The target is a plasmid stabilization system protein from Flavobacteriaceae, possibly a single domain of it.

Target sequence: MNVIWTPTAELSFVKELDKISKKWSINEIIDFINLVDDFVKKLELGLIEGKGSPKTNLRSFVISKQTTLYFDVFEDTQTIELLLFWNNKDNPKELKEFLNI

Starting nanobody, numbered sequentially along the chain: QVQLVETGGGLVQAGGSLRLSCATSGFTSGLVFMGWYRQAPGKERELVASIVVDDYINYADSVKGRFTISRDNAKNTISLEMNSLKPDDTAVYYCNIRGIGYGSGNNWGQGTQVTVSS

The predicted pose of the binder on its target:
Amino acid sequence: MNVIWTPTAELSFVKELDKISKKWSINEIIDFINLVDDFVKKLELGLIEGKGSPKTNLRSFVISKQTTLYFDVFEDTQTIELLLFWNNKDNPKELKEFLNI
Amino acid sequence: QVQLVETGGGLVQAGGSLRLSCATSGFTSGLVFMGWYRQAPGKERELVASIVVDDYINYADSVKGRFTISRDNAKNTISLEMNSLKPDDTAVYYCNIRGIGYGSGNNWGQGTQVTVSS
Repeated sequence: MNVIWTPTAELSFVKELDKISKKWSINEIIDFINLVDDFVKKLELGLIEGKGSPKTNLRSFVISKQTTLYFDVFEDTQTIELLLFWNNKDNPKELKEFLNI
Repeated sequence: QVQLVETGGGLVQAGGSLRLSCATSGFTSGLVFMGWYRQAPGKERELVASIVVDDYINYADSVKGRFTISRDNAKNTISLEMNSLKPDDTAVYYCNIRGIGYGSGNNWGQGTQVTVSS
């Protein structure tokens, strides 16, 4: 599978790192980066699929207890688009806005 | 592909200074972690200094006040200025860089030897 990072996914990943840096240490930052790297690698290899949605190609995966990743799967092109690293403590009204749903 | 090249290692007397540089190329997206690790004989590799994104800088307690990490985006280099060097700083120093986006990931240089004589 080919994994593509959308601009929103890149910005939200950086925002999650910034939030971790304000509350935790370098160890927690490195742990989070490693969790994301491991998840992306598993997506590339087809080892995980995430939780599906009845409407679309949209899927989700809980990266940590603080962060959920939303992504699209396009089976016809063997492509995964990372959409948003969502902080689970953020306002759920904003989630719909980021995902255009 | 991604390439990292460390330079600036060598032999120096205790109290001396060295500047390590990590030249980076081949990254297709932004960098989120830029770190210097070191490994002494018989010890595990340890994080010495790091920059997360643009502005979160961390140092190991053993080097605080003596080492300074910096980034030059125009030259695509990450540097470690090492002052007041001690024999305990003797190690192979490795650059570690992590990017985001397509093809990016966890990247290591070949290492550069730093030897501090008493």

All structures and binding effects described here are computed predictions, not measurements.

Val52Ile + Tyr56Leu in the binder: predicted to be unfavorable. In CDR2, Ile52 keeps valine's contact with target Ile29 and adds Ile26. Leu56, however, only grazes target Ser21, whereas tyrosine packs against both Ser21 and Ile29. Losing the ring may outweigh the added contact. The starting design remains the baseline.

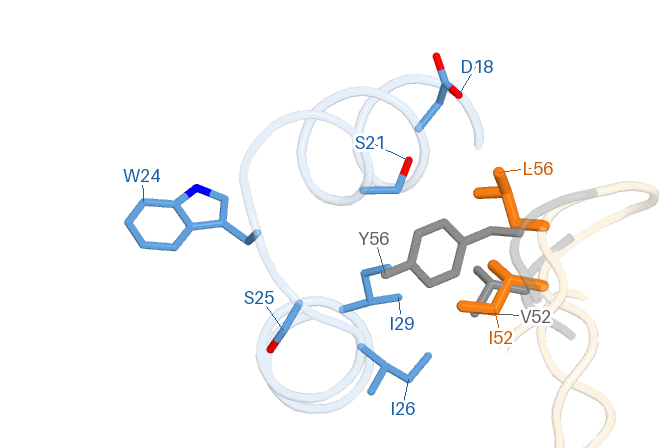
Val52Ile + Tyr56Leu near target Ser21, Ile26 and Ile29, with old side chains in gray, new ones in orange and target residues in blue. Here and below, any dashes link polar atoms that lie close in one sampled model; the text counts only contacts that most of the models share.

The Ser29His variant is predicted to keep its affinity. This CDR1 serine only brushes target Glu10, while histidine packs against it and forms a hydrogen bond. The added contact brings no evident benefit, and the mutation is dropped.

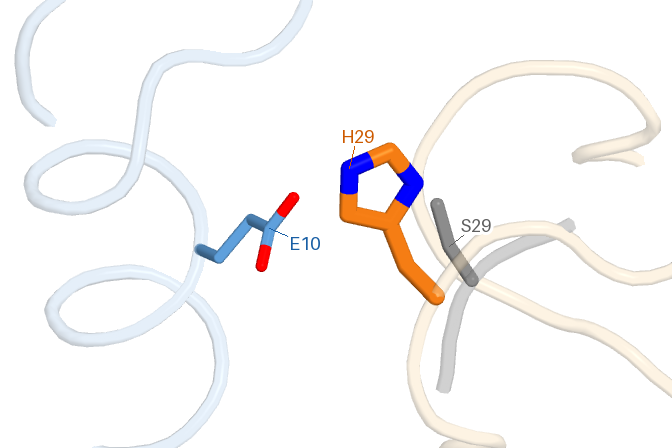
Ser29His beside target Glu10.

When Val53Asn is modeled, the complex is stabilized. In CDR2, valine packs against target Val14 and Leu17. Asparagine keeps the Leu17 contact and hydrogen-bonds to the Val14 backbone, so a small amide seems to suit this spot on the helix. This variant becomes the baseline.

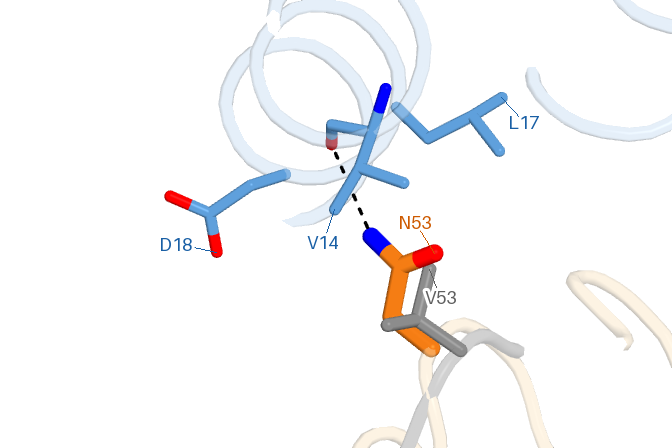
Val53Asn with target Val14, Leu17 and Asp18.

Taken together, Phe33Tyr + Val52Ile + Tyr56Arg + Ile100Thr appear binding-neutral in the model. The pose shifts: Tyr33 trades target Ile30 for Leu17, and Ile52 moves from Ile29 to Leu17 and Asp18. Arg56 forms a salt bridge with target Asp18 and a hydrogen bond to Ser21, but sits near the like-charged Lys22. In CDR3, Thr100 gives up isoleucine's packing on target Trp5, Glu10 and Phe13. Binder Leu31 and Leu47 gain contacts, while Val32 loses its packing and Asn53 its hydrogen bond. These changes seem to cancel, and the baseline stays.

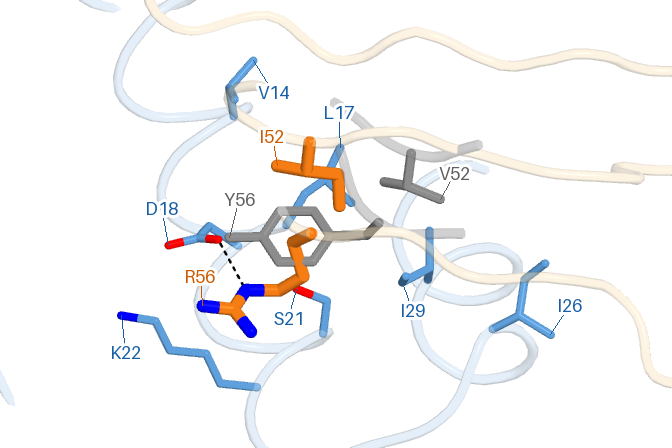
Val52Ile and Tyr56Arg with target Leu17, Asp18, Ser21, Lys22 and Ile29.

If Arg98Ser + Ile100Leu is introduced, binding is expected to weaken sharply, and the model cannot place the binder reliably. In the baseline, CDR3 Arg98 lies against target Ile33, hydrogen-bonds to Asn34 and forms a salt bridge with Asp37. Serine has neither the reach nor the charge for this, though leucine's different branching at 100 could also contribute. Neither is kept.

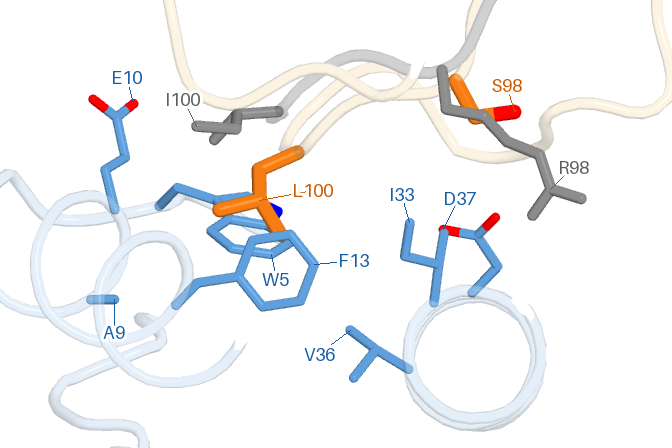
Arg98Ser + Ile100Leu laid onto the baseline pose, near target Trp5, Glu10, Phe13, Ile33 and Asp37.

Variant Phe33Ala + Arg98Leu + Gly101Asp + Tyr102Arg gives a large predicted affinity loss. The binder adopts a different pose, with Ala33 against target Phe13, Leu98 against Val14, and no stable contact from Asp101 or Arg102. Removing both the CDR1 ring that covers target Ile30 and Ile33 and the arginine that pairs with Asp37 plausibly unseats it. The baseline is unchanged.

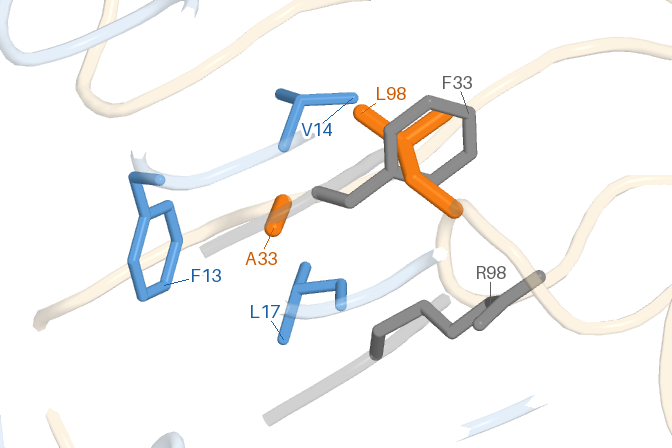
Phe33Ala and Arg98Leu near target Phe13, Val14 and Leu17, with the old binder laid onto the new pose.

Ser50Lys + Asn53Tyr + Asn58Ala + Arg98Glu: predicted to be strongly unfavorable. No reliable pose emerges. Glu98 would bring a negative charge toward target Asp37, and Tyr53 replaces the amide that bonds to the Val14 backbone. Positions 50 and 58, both near target Ile26, change size as well, so no single cause can be assigned. The set is discarded.

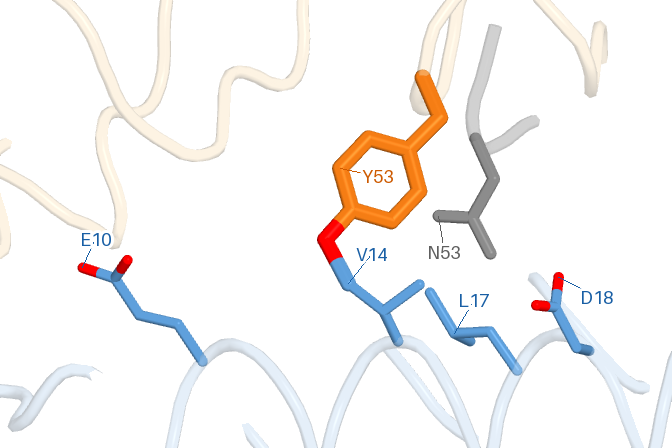
Asn53Tyr with target Glu10, Val14, Leu17 and Asp18.

The Gly101Phe + Tyr102Met variant is computed to lose affinity. Gly101 only skims target Trp5, whereas phenylalanine packs against Glu10. Position 102 has no lasting contact as either residue. A nonpolar ring may be a poor neighbor for a carboxylate, or CDR3 may need glycine's flexibility. Both mutations are dropped.

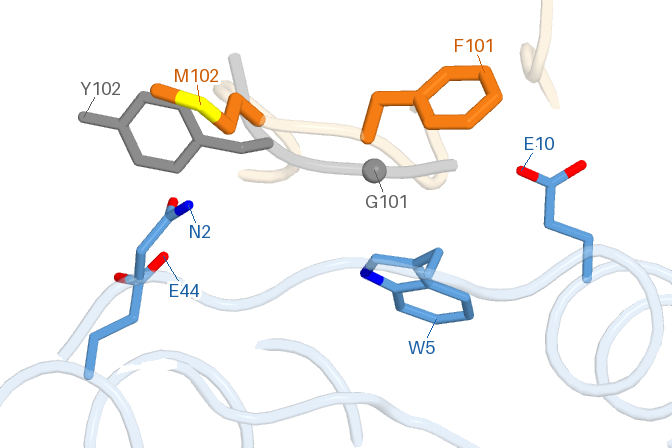
Gly101Phe + Tyr102Met near target Asn2, Trp5, Glu10 and Glu44.

When Phe33Tyr + Val52Trp is modeled, the complex is greatly destabilized and its pose becomes uncertain. The original residues meet the target's Ile29, Ile30 and Ile33. Since Tyr33 also occurs in the earlier neutral variant, crowding by the bulky tryptophan is the likelier cause, though it is not isolated. The baseline holds.

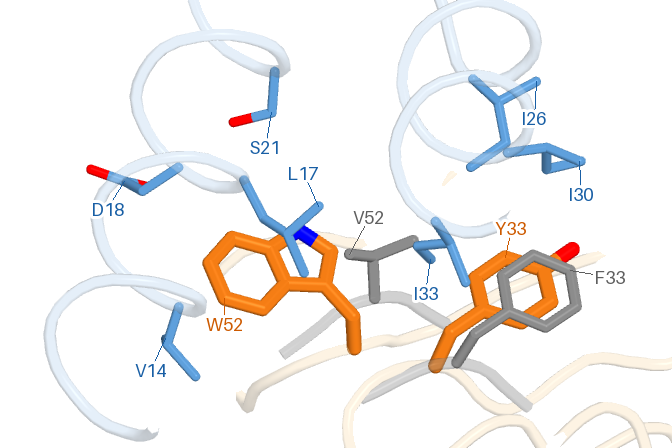
Phe33Tyr + Val52Trp near target Leu17, Ile26, Ile30 and Ile33.

Taken on its own, Tyr56Arg appears to disfavor binding in the model. Arginine packs on target Ser21, as tyrosine does, and adds a hydrogen bond to its backbone. The Asp18 salt bridge seen in the shifted pose does not form. A flexible, charged chain may cover this surface less well than a ring, and Tyr56 stays.

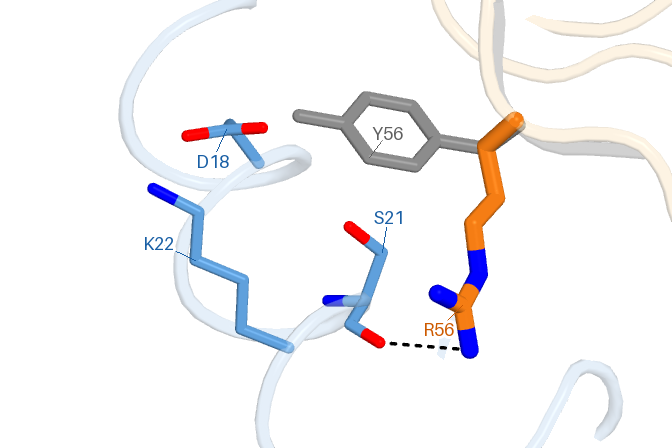
Tyr56Arg with target Asp18, Ser21 and Lys22.

If Asn53Val + Gly99Ser + Tyr102Arg + Ser104Gly is introduced, binding is expected to stay about the same. Val53 packs on target Val14 but loses the backbone hydrogen bond and the Leu17 contact, and binder Arg98 loses its salt bridge. The mutated CDR3 positions make no stable contact before or after, so the contacts do not explain what offsets these losses. The variant is not adopted.

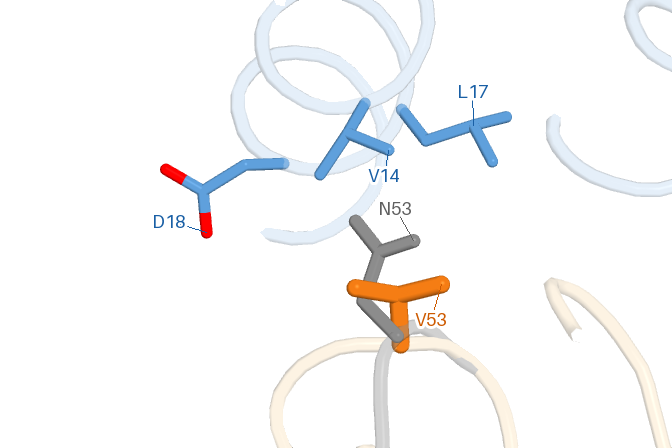
Asn53Val with target Val14, Leu17 and Asp18.

Variant Tyr56Thr gives a predicted affinity loss. Threonine packs against target Ser21 and hydrogen-bonds to it, but as with arginine, a new bond apparently cannot replace tyrosine's broad ring. The baseline keeps Tyr56.

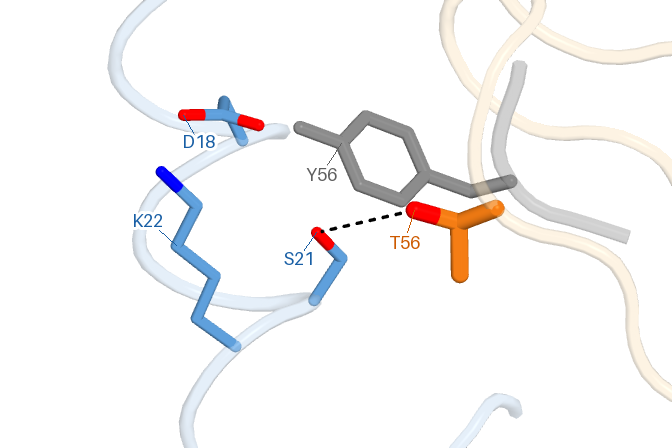
Tyr56Thr with target Asp18, Ser21 and Lys22.

Leu31Ile + Met34Thr + Asn58His + Ser104Gly: predicted to be favorable. Only position 58, in CDR2, has a steady contact, with histidine packing on target Ile26 as asparagine does. Its ring may fit better, or the other mutations may adjust the loops, but the contacts do not settle this. The whole set enters the baseline. In this model, binder Tyr56 hydrogen-bonds to target Asp18 and packs along Asp18, Ser21 and Lys22, while binder Asp55 lies near Asp18.

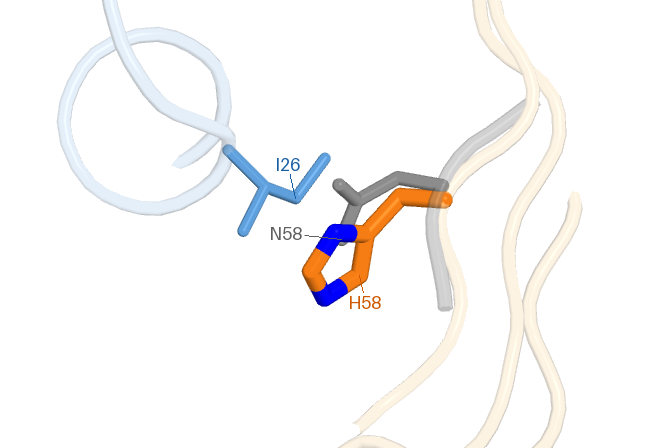
Asn58His beside target Ile26.

The Gly101Phe variant is predicted to lose affinity. The ring packs on target Trp5, Glu10 and Phe13, far more than glycine does. Elsewhere, binder Tyr56 leaves target Asp18 for Ile29, and Arg98 loses its packing on Ile33. Bulk at 101 seems to disturb more valuable contacts, so glycine stays.

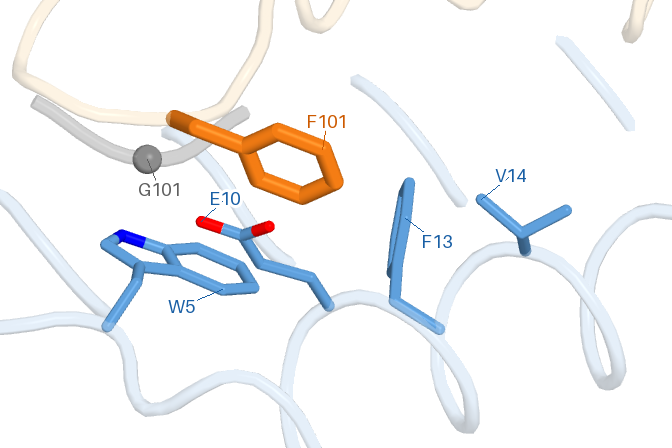
Gly101Phe with target Trp5, Glu10, Phe13 and Val14.

When Tyr56Leu + Gly101Ser is modeled, the complex is destabilized. Leu56 retains only target Ser21, losing the Asp18 hydrogen bond and the packing on Asp18 and Lys22. Ser101 merely grazes target Glu10. Binder Asn53 gains packing on Val14 and Asp55 no longer sits close to Asp18, but this apparently does not make up for the tyrosine. Neither mutation is kept.

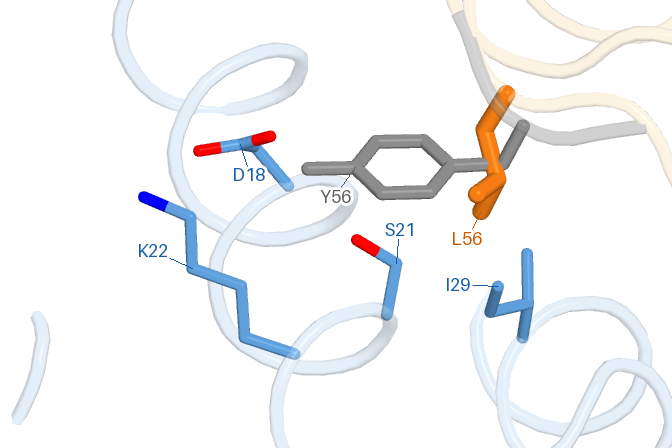
Tyr56Leu with target Asp18, Ser21, Lys22 and Ile29.

As a pair, Asp55Ser + Gly99Ser appear to favor binding in the model. Neither serine makes a stable contact, but the CDR2 mutation removes a negative charge near target Asp18. Reduced repulsion is a plausible explanation, although an effect of Ser99 on CDR3 cannot be excluded. Both join the baseline.

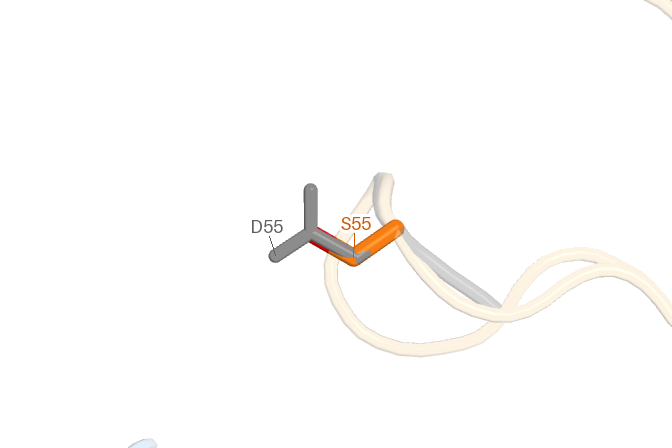
Asp55Ser, with no target residue close enough to be drawn.

If Val32Phe + Phe33Tyr + Tyr56Glu + Gly101Lys is introduced, binding is expected to weaken greatly. In CDR1, Phe32 adds target Ile33 to valine's contacts with Phe13 and Leu17, and Tyr33 retains Ile30 and Ile33. Lys101 hardly reaches target Glu10. Glu56 replaces the hydrogen bond to Asp18 with a like-charge encounter, and binder Arg98 loses its salt bridge to Asp37. These electrostatic changes probably outweigh the extra packing, and the baseline stays.

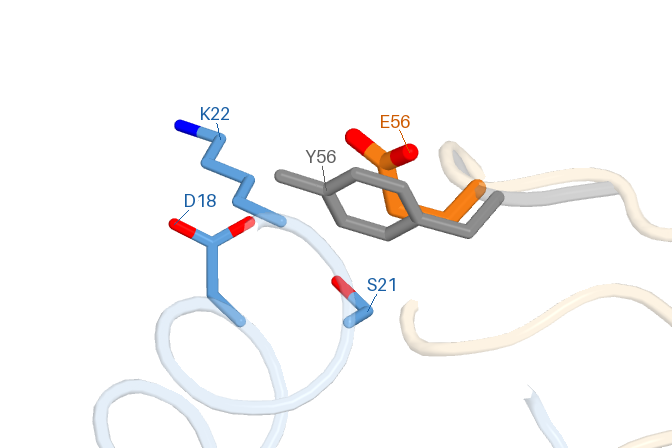
Tyr56Glu with target Asp18, Ser21 and Lys22.

The best design carries Leu31Ile + Met34Thr + Val53Asn + Asp55Ser + Asn58His + Gly99Ser + Ser104Gly. It is predicted to bind far better than the starting nanobody, with a confidently modeled interface.

Final sequence: QVQLVETGGGLVQAGGSLRLSCATSGFTSGIVFTGWYRQAPGKERELVASIVNDSYIHYADSVKGRFTISRDNAKNTISLEMNSLKPDDTAVYYCNIRSIGYGGGNNWGQGTQVTVSS

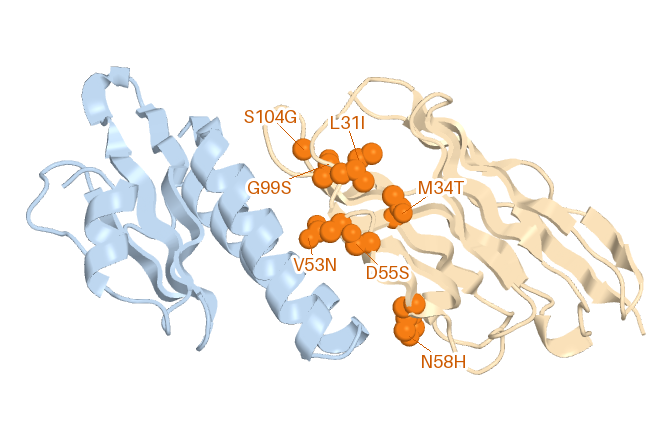
The final complex, with the target in pale blue, the binder in pale orange and side chains that differ from the start as orange spheres.

The predictions favor a binder that covers this target's nonpolar helical surface and places polar groups around it. Binder Val32 and Ile100 supply aliphatic packing around target Phe13, extending to Leu17 and Trp5, respectively. The Phe33 ring covers target Ile30 and Ile33, compact Val52 meets Leu17 and Ile29, and framework Leu47 joins His58 on Ile26.

For polar contacts, the models favor a small amide at binder position 53 for the target's Val14 backbone, tyrosine at 56 for Asp18, Ser21 and Lys22, and a long, positive arginine at 98 for Asn34 and Asp37. Every variant that replaces Arg98 is predicted to be far weaker, although each carries other mutations too.

The predictions argue against acidic residues facing target Asp18 or Asp37, against replacing Tyr56, and against a large ring at binder position 101 or, less certainly, 52. An added hydrogen bond or extra packing does not reliably improve predicted binding, particularly when it displaces existing contacts.